Q: The target is an SSCRP protein from Trichoderma, with this sequence: MRFSEIFTFVACLATTAMAGADDKTPKASPSVYVCEHVGFGGLCRHLGAPLDSCQNVPADLNHKLSAVRPNLAAGVCRFYDDFNCQGNSFISTYPGVSDIVSIHPAFNDKIISFKCTGI

The starting binder is a nanobody (VHH): QLQLQESGPGLVKPSETLSLTCTVSGGSVNSSSSLWSWIRQPPGKGLEWIGHIYYLGNTNYNPSLKNRVTISVDTSKNQFSLKLSSVTAADTAVYYCARYSLSPNLTRSRGQGTLVTVSS

The two are predicted to dock like this:
């Protein structure tokens, strides 16, 4: 089975397991876990991260994010302060940024889109 | 044109250390716009991220492997390397080195891969 339609020719689907995102994550599609509050609190959601494809944050989370975590399959992700992967940005990889207020204060409640490379 | 080439033993005994080197040509391993990564694919399984090293030597490792992994850079040889300690048959895989270009665009280049078999 394919993890992403963009990379339909990727071989084998089976992967290893660990606590948190690791156990089923090598089989899991690339995704980013996003949360409203620092420390991954408040409203949280797993957002799909089709590789090399810009993803806009859903409207109900737009301008609200204070924590982000690409899963292992997402590789390197860039997070933008405007739609369609425009504007200013920062990069992150697993295990992500638990406290955007402290680490990337210019981006707290500003993240609007993102794009990931995969591994 | 940037090129990545994996090298190292194709056969490693259980409990020993797997050691691989990636030689970078057509670019500098000491670039602040690059993230250097090791990835593997066990037989019949998907790709598994091992870890990466980037600007100023910061490393990040797959937590399932983290106590066994060391990634380092040798700027004098324009190489980066993987050491994976205490190997078992579960560590048999094709091992790839990769570069993520972080600027101006986020892109990825991957080597051809090298099979490492863990066997007595």
């Amino acid at each position: 089975m394919r993890f992403s339609e963009i990379f339909t020719f990727v071989a084998c689907l089976a992967t290893t397991a660990m606590a948190g995102a690791d156990d089923k994550t090598p089989k899991a599609s690339p995704s980013v876990y996003v949360c409203e509050h620092v420390g991954f609190g408040g409203l949280c959601r797993h957002l799909g991260a089709p590789l090399d494809s810009c993803q806009n944050v859903p409207a109900d989370l737009n301008h609200k994010l204070s924590a982000v975590r690409p899963n292992l399959a997402a590789g390197v992700c860039r997070f933008y302060d405007d739609f369609n992967c425009q504007g200013n940005s920062f990069i992150s990889t697993y295990p992500g940024v638990s406290d955007i207020v402290s680490i990337h204060p210019a981006f707290n409640d500003k993240i609007i889109s993102f794009k990931c490379t995969g591994i | 044109q940037l090129q990545l080439q994996e090298s190292g033993p194709g056969l490693v005994k259980p409990s020993e250390t797997l050691s691989l080197t990636c030689t970078v040509s057509g670019g500098s391993v000491n670039s602040s716009s690059s993230l250097w990564s090791w990835i593997r694919q066990p037989p019949g399984k998907g790709l598994e991220w091992i870890g990466h090293i980037y600007y100023l030597g910061n490393t990040n490792y797959n937590p399932s492997l983290k106590n066994r992994v060391t990634i380092s850079v040798d700027t004098s040889k324009n190489q980066f390397s993987l050491k994976l300690s205490s190997v078992t048959a579960a560590d048999t895989a094709v091992y790839y080195c990769a570069r993520y270009s972080l600027s101006p665009n986020l892109t990825r280049s991957r080597g051809q891969g090298t099979l490492v078999t863990v066997s007595s």

Where does it sit?

A: It covers the target's strand residues C77, R78, Y80, S89, I91, T93 and K115, and loop residues L72, G75, V76, Y94, P95, T117, G118 and I119. The binder approaches with CDR3, CDR2 and part of its framework. Numbering runs sequentially along each chain, not by an antibody scheme. All structures and outcomes here come from computation, and none from experiment.

Q: With the starting binder as the template, what does Y100L/L102I in CDR3 do?

A: Computed binding goes down sharply. In the template, Y100 lies against target V76 and T117 and hydrogen-bonds to the G118 backbone, while L102 meets target I91 and makes a backbone hydrogen bond to R78. The variant cannot be placed reliably, and the effects of the two substitutions cannot be separated.

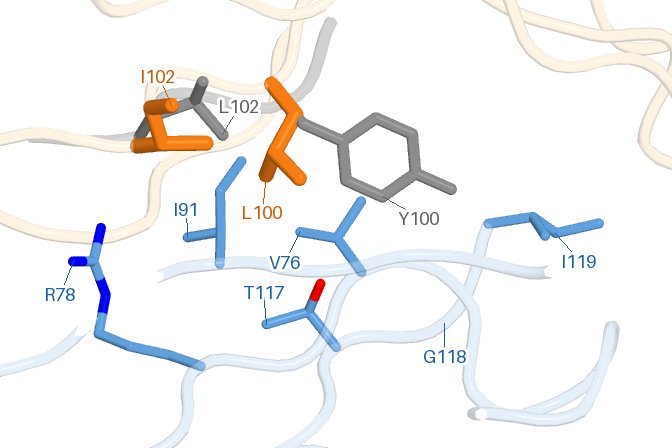
Y100L/L102I, with old side chains in gray, new ones in orange, and target V76, R78, I91 and T117 to I119 in blue. Here and below, any dashes link polar atoms that lie close in one sampled model; the text follows the consensus of the predictions, so the two can differ.

Q: What about P104L, also in CDR3?

A: It comes out ahead in the prediction and becomes the template. The proline has no stable contact, whereas the leucine brushes target R78, Y80 and S89. The binder shifts, and its L106 gains contact with R78. The benefit may come from added nonpolar surface or from releasing proline's backbone constraint.

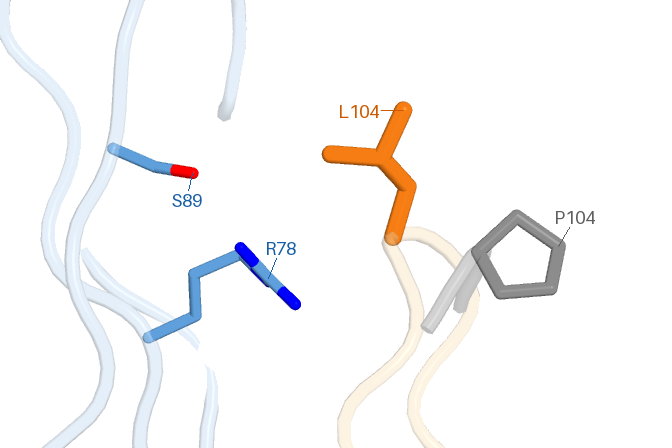
P104L near target R78 and S89, with the old binder laid onto the new pose.

Q: And N60D/S103D, in CDR2 and CDR3?

A: The pair is predicted to be strongly deleterious. Binder N60 grazes target T93, Y94 and P95, and S103 makes a backbone hydrogen bond to target R78. With two aspartates, no convincing complex forms. An acid near R78 looks attractive, but stripping water from the new charges may cost more than it returns.

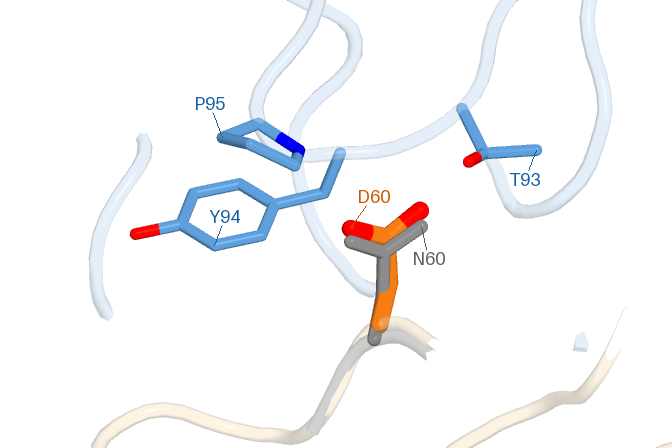
N60D beside target T93, Y94 and P95.

Q: How does L102W fare?

A: It is far inferior by the score. L102 rests on target V76 and I91 while holding its backbone hydrogen bond to R78. The variant has no dependable placement, which suggests that tryptophan is too bulky for this spot.

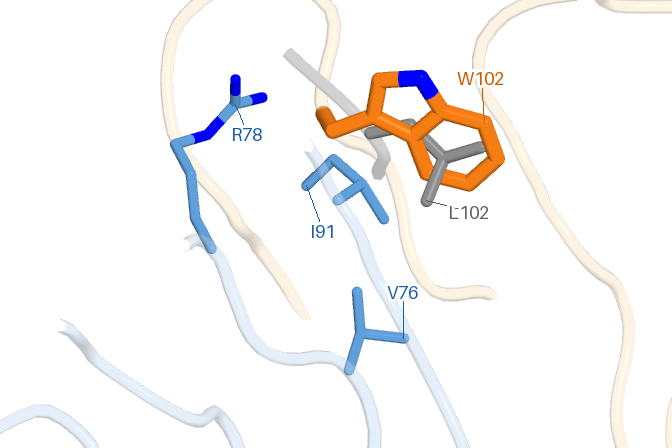
L102W laid onto the earlier design's pose, with target V76, R78 and I91.

Q: What happens with R108L, further along CDR3?

A: It is expected to reduce affinity greatly. The arginine hydrogen-bonds to the backbone of target T117 and I119 and also leans on I119. A leucine side chain cannot make those bonds, which may contribute to the lack of a clear binding mode.

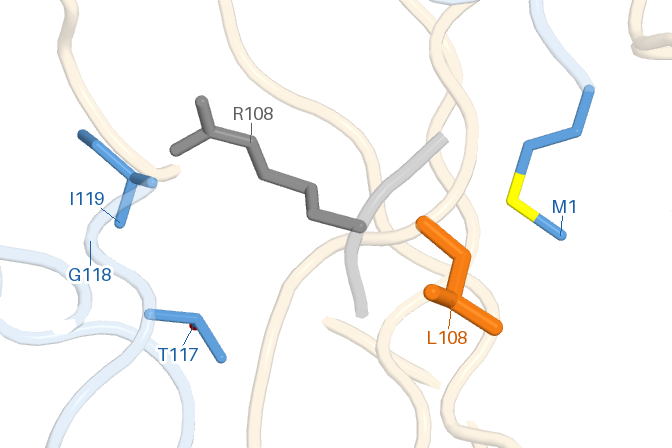
R108L laid onto the earlier design's pose, with target M1, T117, G118 and I119.

Q: And Y61L/S109L, in CDR2 and CDR3?

A: This variant comes out behind in the prediction. Binder position 61 loses a light touch on target Y94, and 109 has no lasting contact before or after. The binder moves and its N60 gains a hydrogen bond to the Y94 backbone, apparently without compensating.

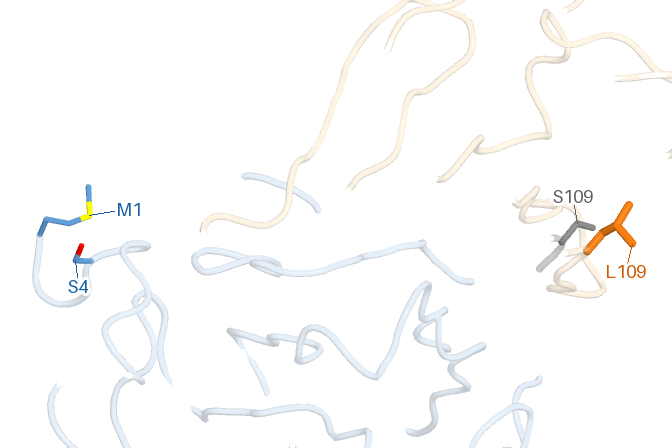
S109L with target M1 and S4.

Q: What does S109G do?

A: Computed binding goes down. Neither residue holds on to the target, so direct contacts do not explain it. The pose changes, perhaps because glycine loosens the base of CDR3.

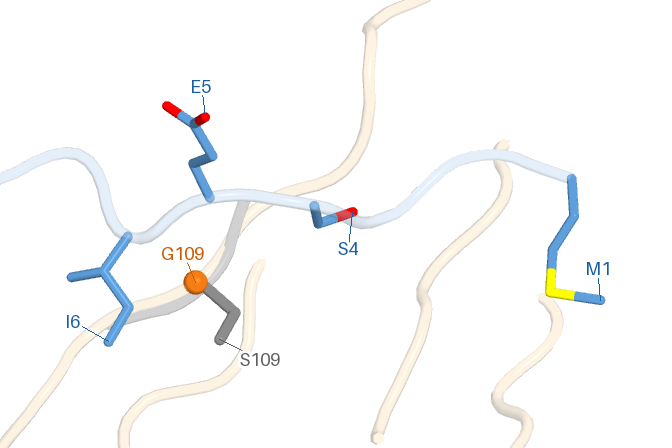
S109G with target M1, S4, E5 and I6.

Q: How about H52D in CDR2?

A: It is predicted to be highly deleterious. H52 sits against target T93, and with aspartate the binder finds no settled position. The shorter side chain probably gives up the ring's packing while putting a charge beside a neutral partner.

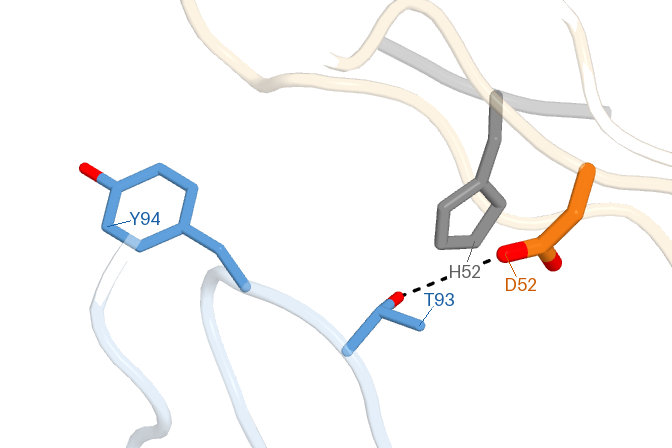
H52D beside target T93 and Y94.

Q: What about N30S/R108L, which includes a CDR1 substitution?

A: It falls far behind in the prediction. Binder N30 has no regular partner on the target, while R108 bonds to the backbone of target T117 and I119. No reliable complex emerges, as with R108L alone, so N30S offers no evident rescue.

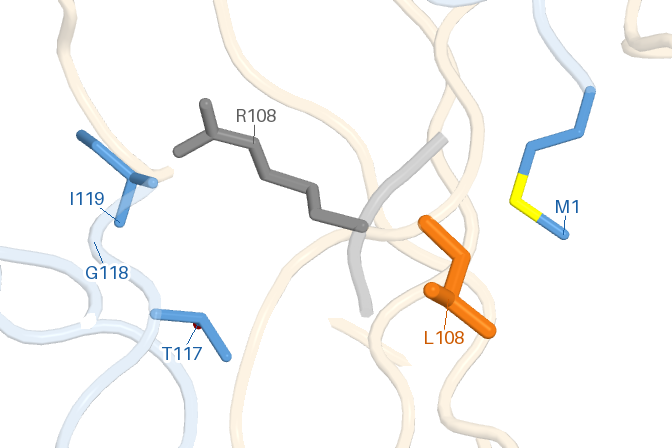
R108L superposed on the earlier design's pose, near target M1 and T117 to I119.

Q: And T59A/S103G, in CDR2 and CDR3?

A: This variant is superior by the score and becomes the template. Binder position 59 has no consistent contact either way, and G103 keeps the backbone hydrogen bond to target R78. The binder repositions, and glycine may let the loop fit more comfortably, but either substitution could be responsible.

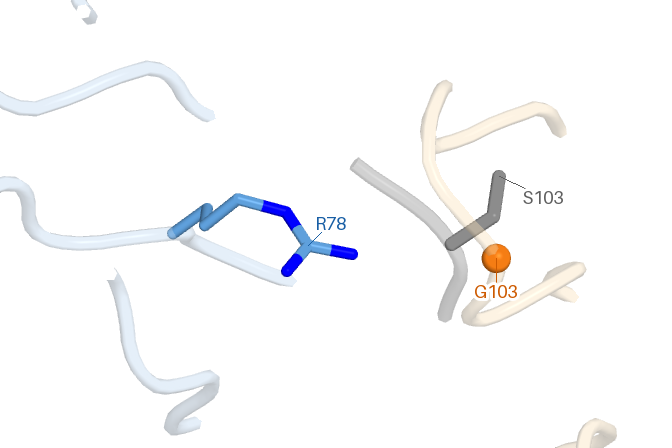
S103G beside target R78.

Q: What does N60S/L102I do?

A: It is expected to reduce affinity. In this template N60 rests on target P95, whereas serine only skims Y94 and P95. In a shifted pose, I102 keeps target I91 and the bond to R78 but loses V76. Both positions give up some packing, and either loss could matter.

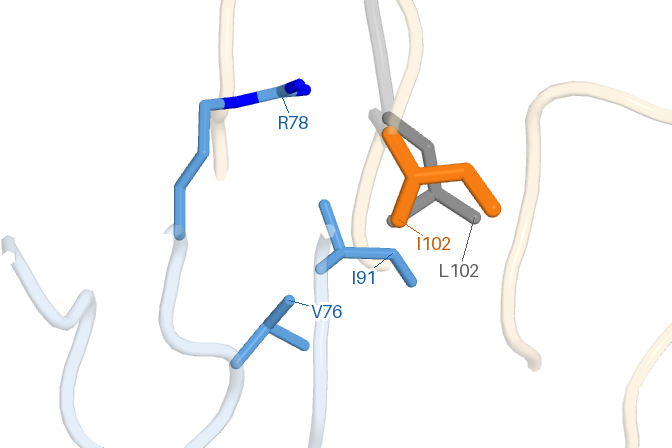
L102I with target V76, R78 and I91.

Q: How does G103L/L106F in CDR3 fare?

A: Computed binding drops steeply. Binder L106 nestles among target V76, C77, R78, I91 and T117, and G103 bonds to R78. Enlarging both leaves no credible pose, plausibly because the loop becomes too crowded against the strands.

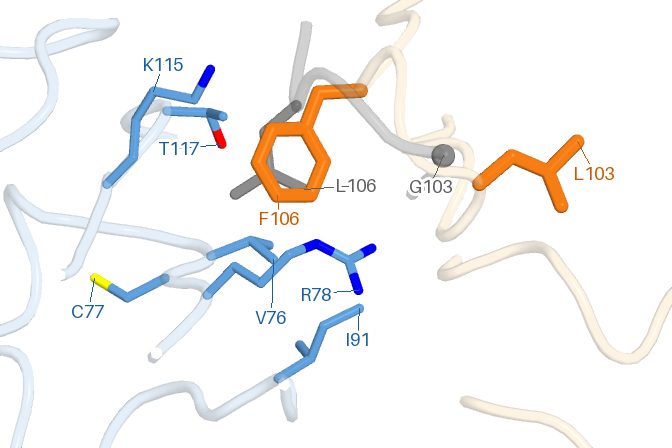
G103L/L106F with target V76, C77, R78, I91, K115 and T117.

Q: And L35F/Y100T, in CDR1 and CDR3?

A: It is greatly inferior by the score. F35 packs against target V76, I91 and T93, where leucine only grazes V76 and T93. However, T100 keeps just V76, losing target T117 and the hydrogen bond to G118. As the binder shifts, its R108 trades packing on I119 for T117 and gains a salt bridge to target D52. The new contacts seem unable to replace those lost at the target's C-terminal end.

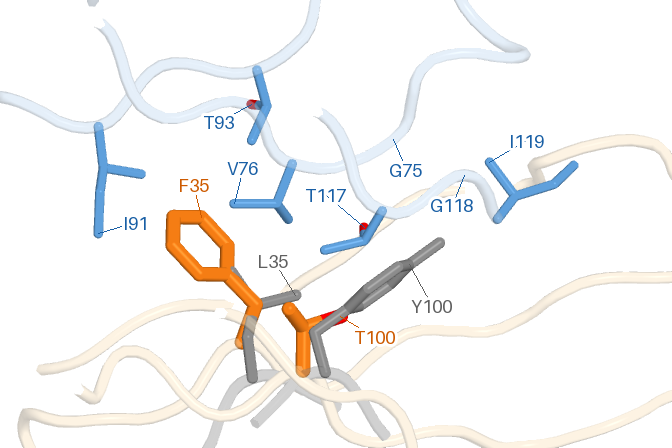
L35F/Y100T with target G75, V76, I91, T93 and T117 to I119.

Q: What about T107N/S109H in CDR3?

A: It is predicted to be roughly neutral, and the template stays. The pose moves, but neither position engages the target steadily, which may be why these polar replacements are tolerated.

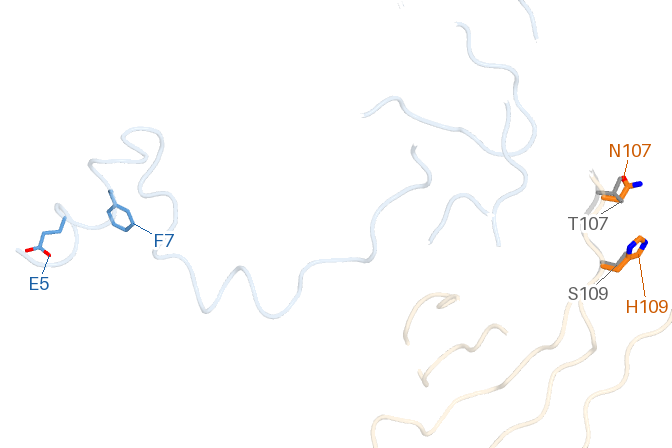
T107N/S109H with target E5 and F7.

Q: And L56N/N105P, in CDR2 and CDR3?

A: Computed binding goes up, making this the template. Neither position has a stable target contact before or after. Elsewhere, binder L104 settles onto target R78, and R108 adds a hydrogen bond to the target's G118 backbone. Proline may hold CDR3 in a useful shape, though its effect is not isolated from that of L56N.

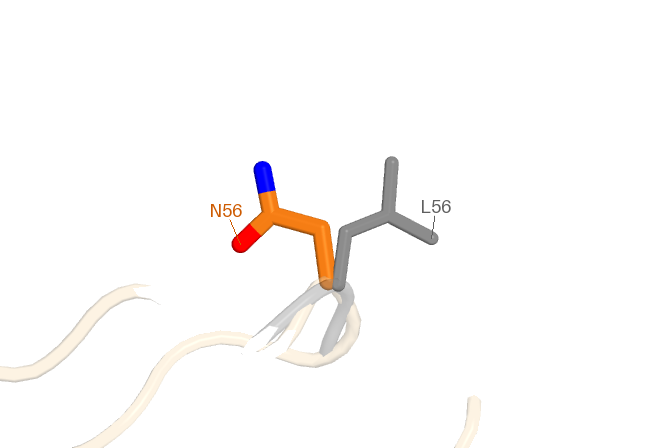
L56N, with no target residue close enough to be drawn.

Q: What does Y100G/R108S do?

A: It comes out far behind in the prediction. Y100 now covers target G75, V76 and T117 and bonds to G118, while R108 bonds to the backbone of target T117, G118 and I119. Without these two long side chains the binder has no well-defined placement, presumably having lost much of its hold on that segment.

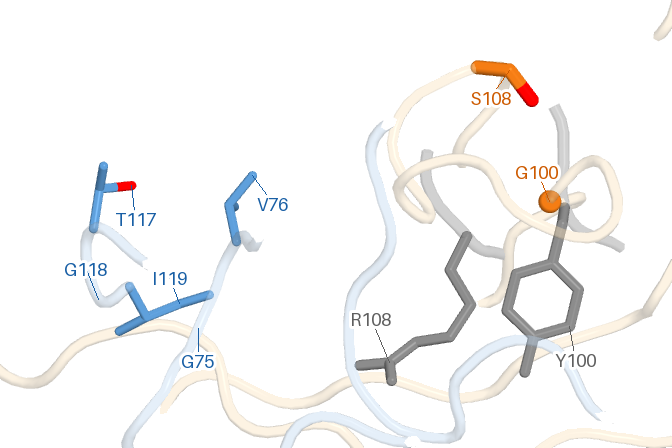
Y100G/R108S with target G75, V76 and T117 to I119.

Q: How about R108I?

A: It is about level by the score, and the template keeps arginine. Isoleucine loses the hydrogen bonds but still lies against target I119. Those bonds therefore look dispensable here, and their loss alone is unlikely to explain R108L. Side-chain shape may matter, or the difference may lie in the earlier template used for leucine.

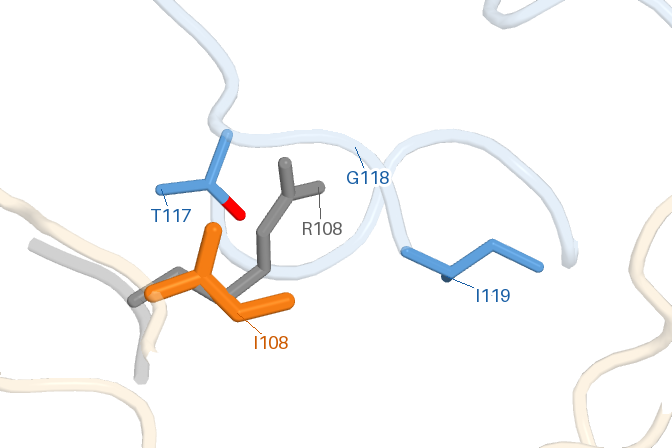
R108I beside target T117, G118 and I119.

Q: And L35I/G103L?

A: The pair is predicted to be deleterious. Binder position 35 stays in marginal contact with target V76 and T93. L103 loses the backbone hydrogen bond to target R78, and binder L102 slips off V76. That points to bulk at 103 disturbing the loop, although L35I may contribute.

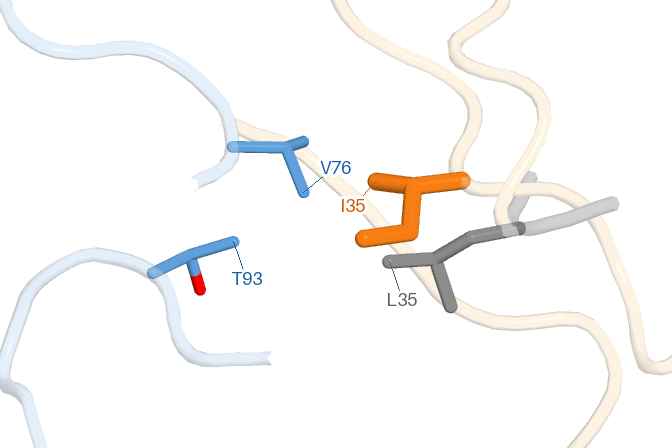
L35I near target V76 and T93.

Q: What happens with N60G?

A: Computed binding goes down a long way. Glycine gives up asparagine's contact with target P95, and the binder shifts. Its L102 loses target V76, and its R108 loses the bond to T117, so a small CDR2 contact may help to position CDR3.

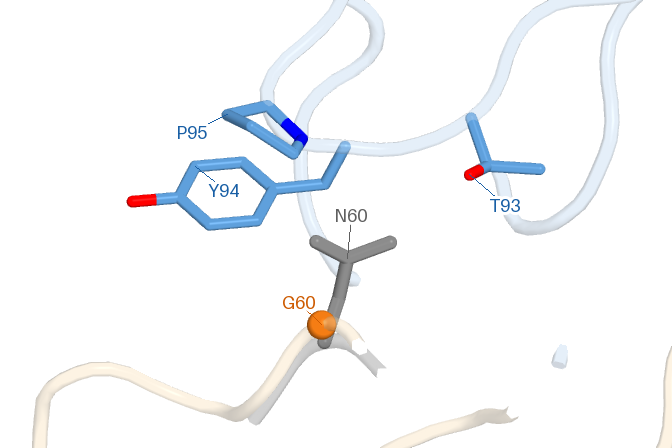
N60G with target T93, Y94 and P95.

Q: Which design is best overall?

A: The one carrying L56N/T59A/S103G/P104L/N105P: QLQLQESGPGLVKPSETLSLTCTVSGGSVNSSSSLWSWIRQPPGKGLEWIGHIYYNGNANYNPSLKNRVTISVDTSKNQFSLKLSSVTAADTAVYYCARYSLGLPLTRSRGQGTLVTVSS

It is far superior to the start by the score, and its predicted interface is moderately confident.

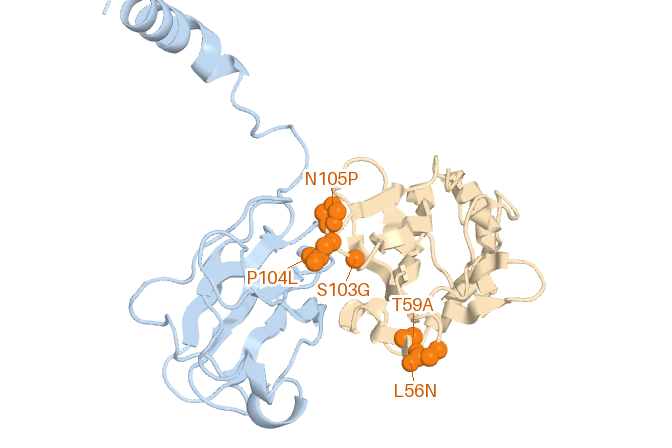
The whole final complex, with the target in pale blue, the binder in pale orange and side chains that differ from the start as orange spheres.

Q: What does this target want from a binder?

A: The predictions favor nonpolar packing around target V76, I91 and T117, together with hydrogen bonds that involve backbone. In the binder, that means tyrosine at 100 and leucines at 102 and 106, with the backbone of 102 and a small residue at 103 bonding to target R78. Leucine is preferred to proline at 104. At 108, arginine or isoleucine can cover target I119.

In CDR2, the predictions favor histidine at 52 against target T93 and asparagine at 60 against P95. Framework I39, L47, W49 and P63 supply a nonpolar surface for target L72, Y94 and I119, though no variant tests them.

They disfavor tryptophan at binder position 102, aspartate at 52, glycine at 60 or 109 and, at least in an earlier template, leucine at 108. Paired substitutions also caution against shrinking 100 or enlarging 103 and 106. The predicted gains come from variants that keep the main contact side chains and adjust the CDR3 turn between them.